# A nanobody against an Anastrepha odorant-binding protein

Let us begin with the surface our nanobody covered: a largely helical patch of the general odorant-binding protein 56h-like from Anastrepha, where phenylalanines and other hydrophobic side chains lay among acidic residues and lysines.

The target sequence: MRLLQRHHVINSAELVLLLAKSAIIDAATLEMLNNCREENNVSEKELGQYMANKLDAADSTHNFKCFVKCTIEKFGFYKNNMLDEVLATKFIMDNAKDKQSNVESVKDVIKKCNQMKGADACDTASQIVSCFVKAELKVFQ

The starting nanobody: QVQLQESGGGLVQPGGSLRLSCAASGTSGYFPLMGWYRQAPGKERELVASIFGGGTTYYAESVEGRFTISRDNVKNTLYLQMNSLKPEDTAMYYCRDVFRDSWGQGTQVTVSS

Co-folded model of the target and the binder:
């Protein structure tokens, strides 16, 4: 989570990889990521290119948007086509760099981002994640 | 400061069953990935089973079909139901909060006739 520092704009692909790195990559995490890639026709090379180019999932292919949705659903942050406000807030507050981060501010960002709508469920997920990632950087400055 | 406490280990005969529990305290936070690991004498610690926050599970090949991982998100408790135990399952079993890389102190499981 400290990787969200230093004025770096975190894209959706980096968020997925940071979550996997925070979990210390193991067989379970690798299998989950591979299953989400295969279900959504995302190659390892394609994923690497999104990470290297720091692409926002909102500006990516449909397949990649579905991959991102798959991964955040597996971790439990995203269900019923929205971020789970209770669970996501708890996780952010437990990992906040600033112990005095405002819970109400985090909840307000999640509520705002959950209003995003895309062309389909995968696009909606990518829009919500993109919104949250960009807003979170501002909140934790 | 997450604190993890395992319980439920013990001595059991081959073919028997045990249910391990892991209570998490010290935070009201969320656990996106929890796991059970084990370490037999002279061997490296190995992943036995994991459960993601969304409910998906993973099992090592050696325990699939015999062990069942589950969690109670309200109580922040992780479980491992171990059936059809074999002497090869003898090990110290550890609960892990994977995202925080936090471990319990372990509970001994011994399968012996």

Every structure and binding outcome here was computed, and none was measured. Numbering runs sequentially along each chain, without an antibody scheme. Each trial was built on the best design so far, the current lead, and only improvements were carried forward.

## P32L

The binder's Pro32, in CDR1, rested against target Phe75, Phe77 and Phe91. Following P32L, predicted affinity fell sharply relative to the starting design. No reliable pose emerged; perhaps leucine was too bulky, or the loop needed proline's rigidity.

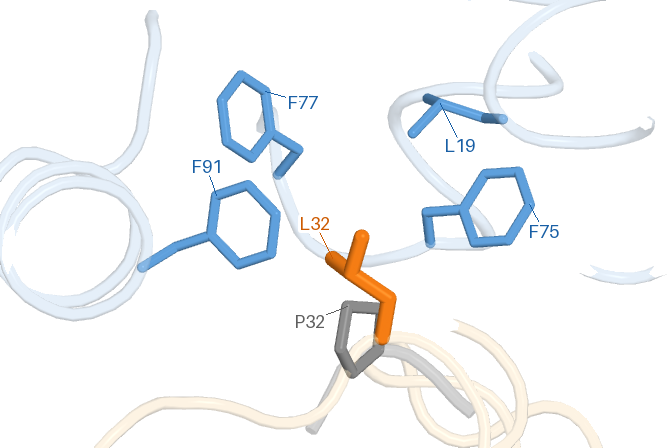
P32L beside target Phe75, Phe77 and Phe91, with the old side chain gray, the new one orange and target residues blue. Here and below, any dashes link polar atoms that lie close in one sampled model; some don't hold up in repeat predictions, and the text doesn't count them.

## P32L+G53P+V98S

Here P32L came with substitutions at CDR2 Gly53, which grazed target Lys74 through Gly76, and CDR3 Val98, which touched target Ala23. The computed effect on binding was strongly negative. The complex was again uncertain, and P32L alone could have explained that.

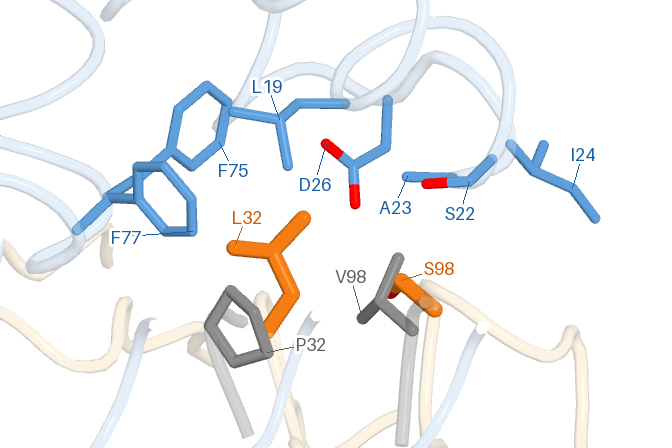
P32L and V98S near target Ala23, Phe75 and Phe77.

## G29S+Y58R+R96K

In CDR2, Tyr58 lay against target Ala27, Ala28 and Glu31, while binder Gly29 and Arg96 brushed target Asp94 and Ile24, respectively. This variant was predicted to bind more avidly and became the current lead. Ser29 hydrogen-bonded to target Asp94, Arg58 formed a salt bridge with target Glu31, and Lys96 made no lasting contact. Both new polar interactions plausibly helped.

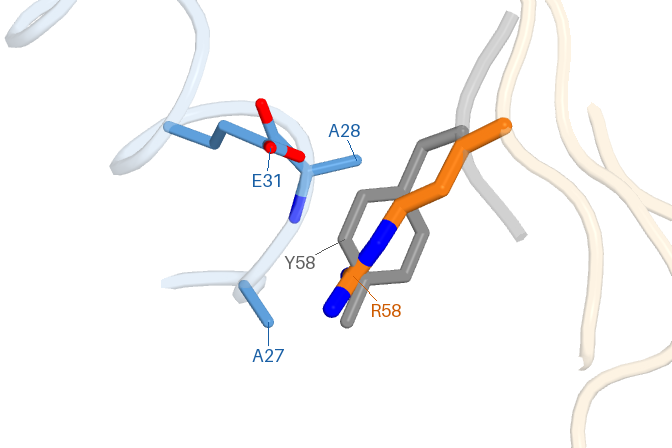
Y58R with target Ala27, Ala28 and Glu31.

## Y30M+L33D+S50M+F52L

Now consider two binder aromatics. Tyr30 hydrogen-bonded to the target's Phe75 backbone and touched its Phe77, Leu87, Lys90 and Phe91; Phe52 covered its Ala28, Thr29, Met32 and Phe75. Binder Leu33 and Ser50 made only glancing contact. Modelled with the target, the variant seemed a far weaker binder. It had no dependable pose, possibly because both rings were gone, though any of the four substitutions could have contributed.

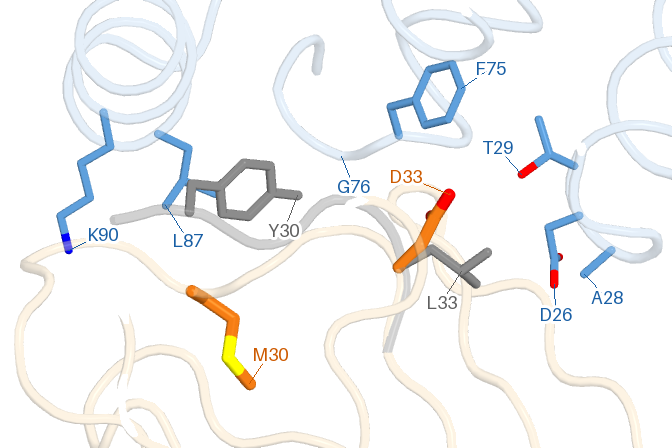
Y30M and L33D, laid onto the earlier design's pose, near target Asp26, Phe75 and Leu87.

## S29K

The binder's Ser29, in CDR1, hydrogen-bonded to target Asp94. Following S29K, the target was expected to be bound worse than by the current lead. Lysine formed a salt bridge with that aspartate, but binder Asn73 lost contact with target Leu87. The charge pair may not have repaid the cost of accommodating a long, flexible side chain.

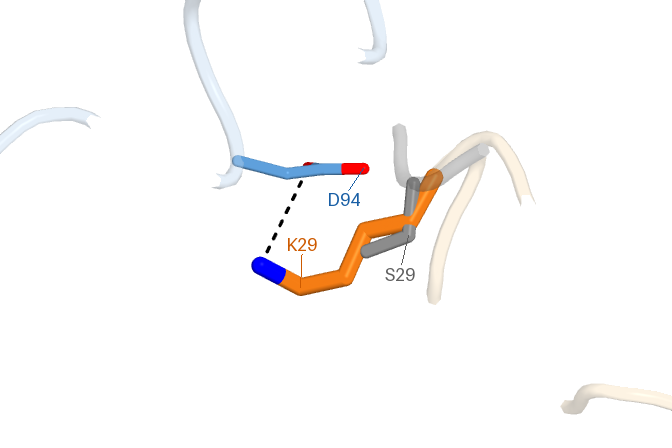
S29K with target Asp94.

## R58Y

The binder's Arg58 touched target Ala28 and paired with target Glu31. With tyrosine restored, predicted affinity decreased. The ring regained its earlier packing, but the salt bridge and some contacts elsewhere disappeared, suggesting that the charge pair helped in this background.

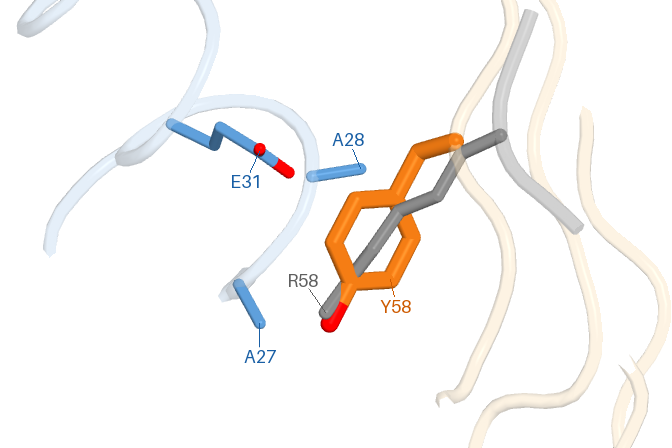
R58Y with target Ala27, Ala28 and Glu31.

## F52I

This trial changed only CDR2 Phe52, seated against target Ala28, Thr29, Met32 and Phe75. The modelled effect on binding was strongly negative. The binder could not be placed with confidence; a branched side chain probably could not replace the broad, flat ring.

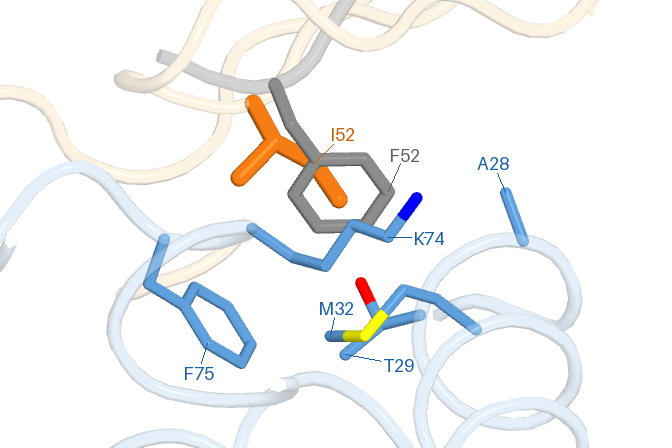
F52I among target Ala28, Thr29, Met32 and Phe75.

## T27V+S28G+Y30N

In CDR1, Thr27's backbone hydrogen-bonded to target Lys90, Ser28 skimmed target Lys90 and Asp94, and Tyr30 occupied the hydrophobic patch. The variant was predicted to bind far less avidly than the current lead. No convincing pose remained. Putting small, polar asparagine on that patch was a likely cause, though it was not tested alone.

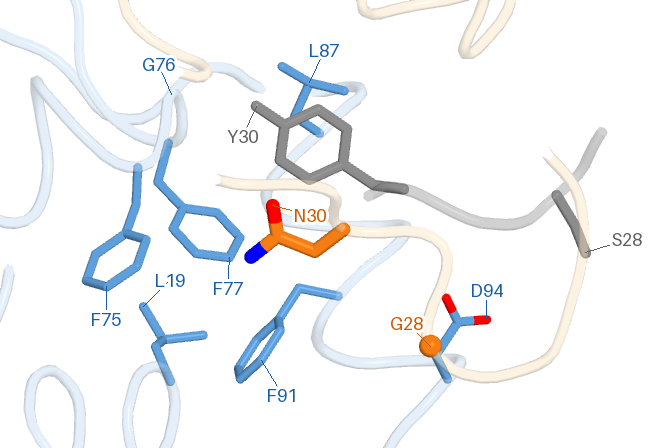
Y30N and S28G near target Phe75, Leu87, Phe91 and Asp94.

## G54V

The binder's Gly54, in CDR2, hydrogen-bonded to target Lys74, backbone to backbone. In the model, G54V appeared a much weaker binder. Its placement was unresolved. Glycine allows backbone shapes that valine resists, and this loop may have needed one.

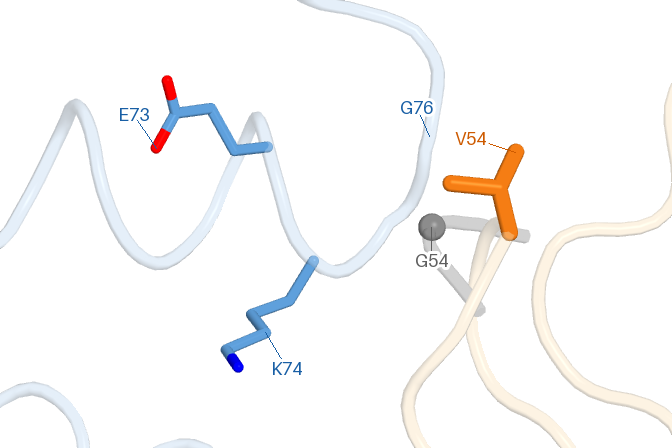
G54V, laid onto the earlier design's pose, beside target Glu73, Lys74 and Gly76.

## F99Y

In CDR3, Phe99 leaned on target Leu19 and Phe75. Following F99Y, the target was expected to be bound better, and this became the current lead. Tyr99 itself only grazed target Leu19, Lys21 and Ser22, while binder Ser29 and Asn73 gained backbone hydrogen bonds to target Asp94 and Lys90, respectively. The benefit may therefore have been indirect.

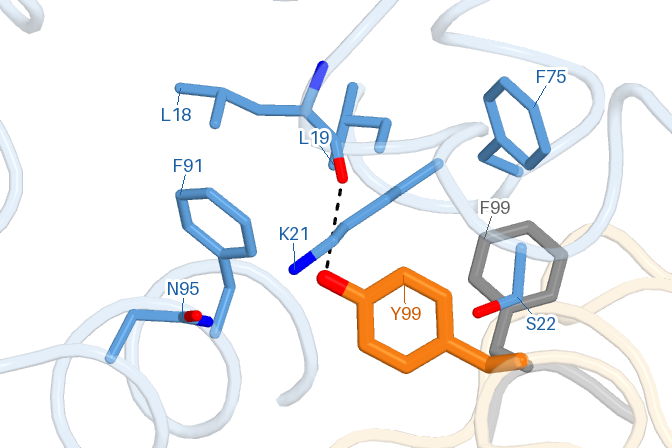
F99Y near target Leu19, Lys21, Ser22 and Phe75.

## T56S

The binder's Thr56, in CDR2, hydrogen-bonded to target Lys74. With serine there, computed affinity decreased relative to the current lead. The hydrogen bond survived, so the contacts did not explain the loss.

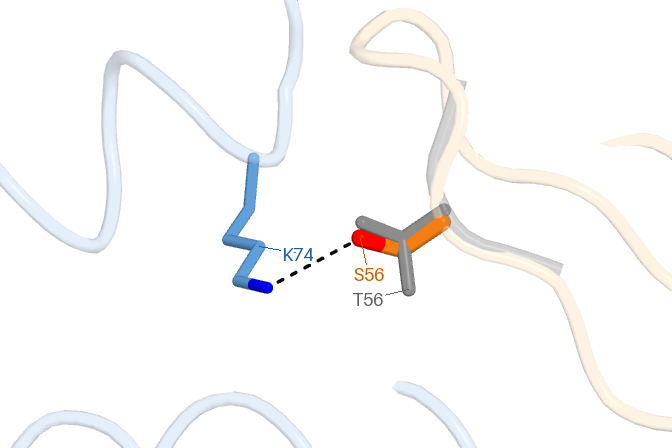
T56S with target Lys74.

## L33Q+R58Y+K96R

The binder's Leu33 skimmed target Asp26 and Thr29, its Arg58 paired with target Glu31, and its Lys96 had no regular partner. The predicted effect on binding was about neutral, so the current lead stayed. Gln33 hydrogen-bonded to target Thr29, Tyr58 recovered its packing, and Arg96 brushed target Asp26. These gains perhaps offset losing the salt bridge and binder Ser29's side-chain bond to target Asp94.

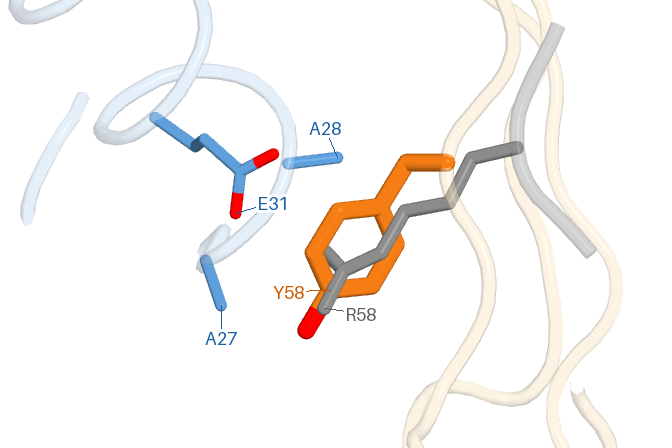
R58Y beside target Ala27, Ala28 and Glu31.

## S29G+L33Q+R58Y+V98T

The same substitutions at 33 and 58 now accompanied changes at binder Ser29, which engaged target Lys90 and Asp94, and binder Val98, which touched target Asp26. This variant was predicted to bind more avidly and became the current lead.

Gln33 hydrogen-bonded to target Asp26 and Thr29, and Tyr58 packed as before, while Gly29 and Thr98 made little contact. Binder Ser28 and framework Tyr37 gained hydrogen bonds to target Asp94 and Asp26, respectively. This richer polar network may have outweighed the lost salt bridge, but no single substitution could take the credit.

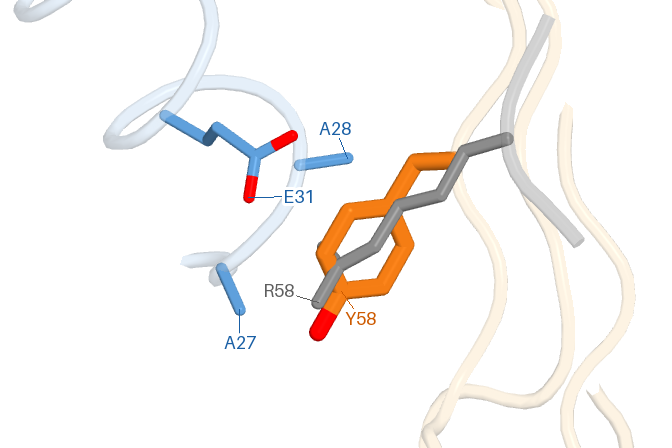
R58Y alongside target Ala27, Ala28 and Glu31.

## G53N+G54S+T98P+D101S

The binder's Gly53 and Gly54 sat by target Lys74; in CDR3, Thr98 grazed target Asp26 and Asp101 had no stable contact. Modelled in complex, the variant seemed far weaker than the current lead. Asn53 reached target Gly76 and Ser54 added a hydrogen bond to target Lys74, yet binder Phe52 lost target Thr29 and binder Tyr99 lost a hydrogen bond to target Asn95. Replacing glycines or introducing proline may have distorted the loops.

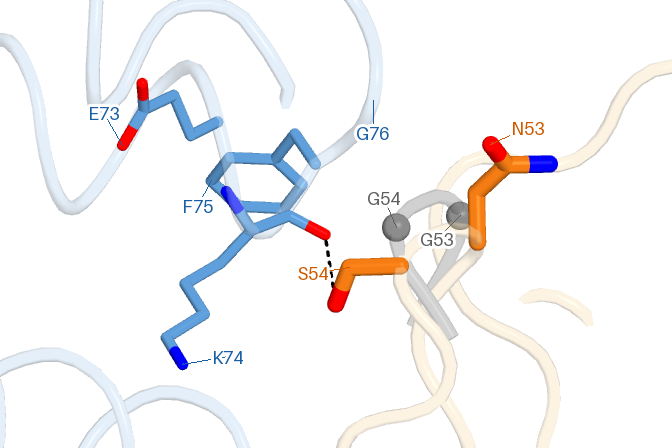
G54S and G53N near target Lys74, Phe75 and Gly76.

## G29L+Y30F+F52M

The binder's Gly29 brushed target Lys90, its Tyr30 now touched target Leu19, Leu87, Lys90 and Phe91, and its Phe52 held its usual seat. Following these substitutions, the target was expected to be bound far worse. Leu29 found no steady partner, Phe30 lost target Lys90, and Met52 lost target Ala28 and Thr29. Hydrophobic character alone was apparently not enough.

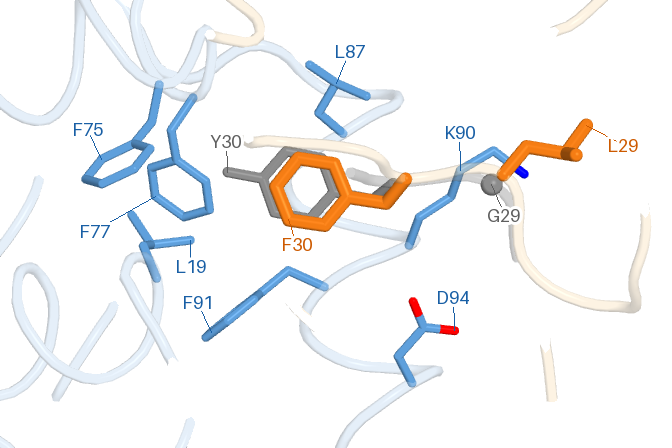
Y30F and G29L near target Leu19, Leu87, Lys90 and Phe91.

## Y30D+G53P+Y58D

This trial replaced the binder's Tyr30 on the hydrophobic patch, its Gly53 near target Lys74, and its Tyr58 against target Ala27, Ala28 and Glu31. Predicted affinity dropped steeply, and no trustworthy pose emerged. Aspartate probably suited neither a hydrophobic surface nor a neighboring glutamate, and proline may have strained CDR2.

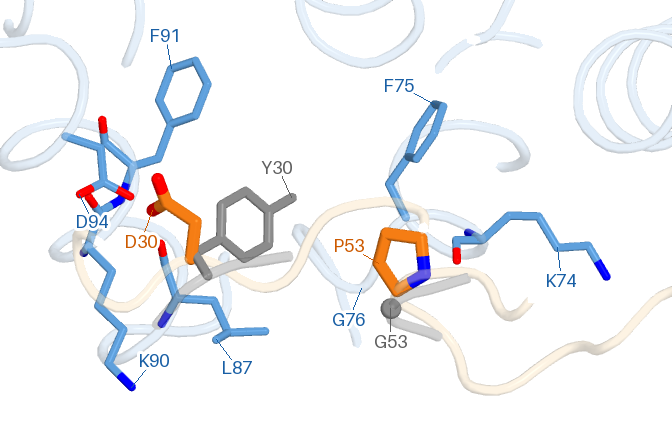
Y30D and G53P, laid onto the earlier design's pose, near target Lys74, Phe75, Leu87 and Phe91.

## What this target wants from a binder

The best design came from the S29G+L33Q+R58Y+V98T trial: QVQLQESGGGLVQPGGSLRLSCAASGTSGYFPQMGWYRQAPGKERELVASIFGGGTTYYAESVEGRFTISRDNVKNTLYLQMNSLKPEDTAMYYCKDTYRDSWGQGTQVTVSS

With positions 29 and 58 restored, it differed from the start by L33Q+R96K+V98T+F99Y. Its predicted binding was far better, with moderate confidence in the modelled interface.

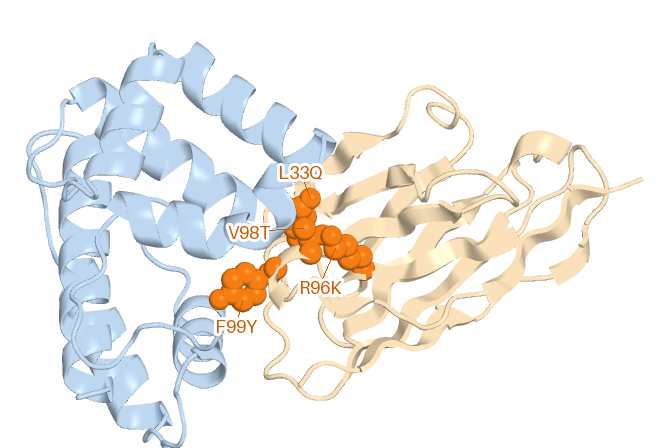
The final complex, with the target pale blue, the binder pale orange and side chains differing from the start as orange spheres.

So what should we take away? The predictions favored a binder core of Tyr30 against target Leu87 and Phe91, Pro32 against target Phe75, and Phe52 against target Met32 and Phe75, with Gly54 meeting the backbone of target Lys74.

Around that core, they favored polar partners for the target's acids: Gln33 and Tyr37 for its Asp26, and Ser28 and Arg100 for its Asp94. On the binder, they preferred tyrosine to phenylalanine at 99 and threonine to serine at 56. Arginine won the direct comparison at 58, although the best combination carried tyrosine.

They disfavored lysine at 29, leucine at 32, isoleucine at 52 and valine at 54, along with every combination that replaced Tyr30 or Gly53. An added hydrogen bond or salt bridge was no guarantee of better predicted binding when packing was lost elsewhere.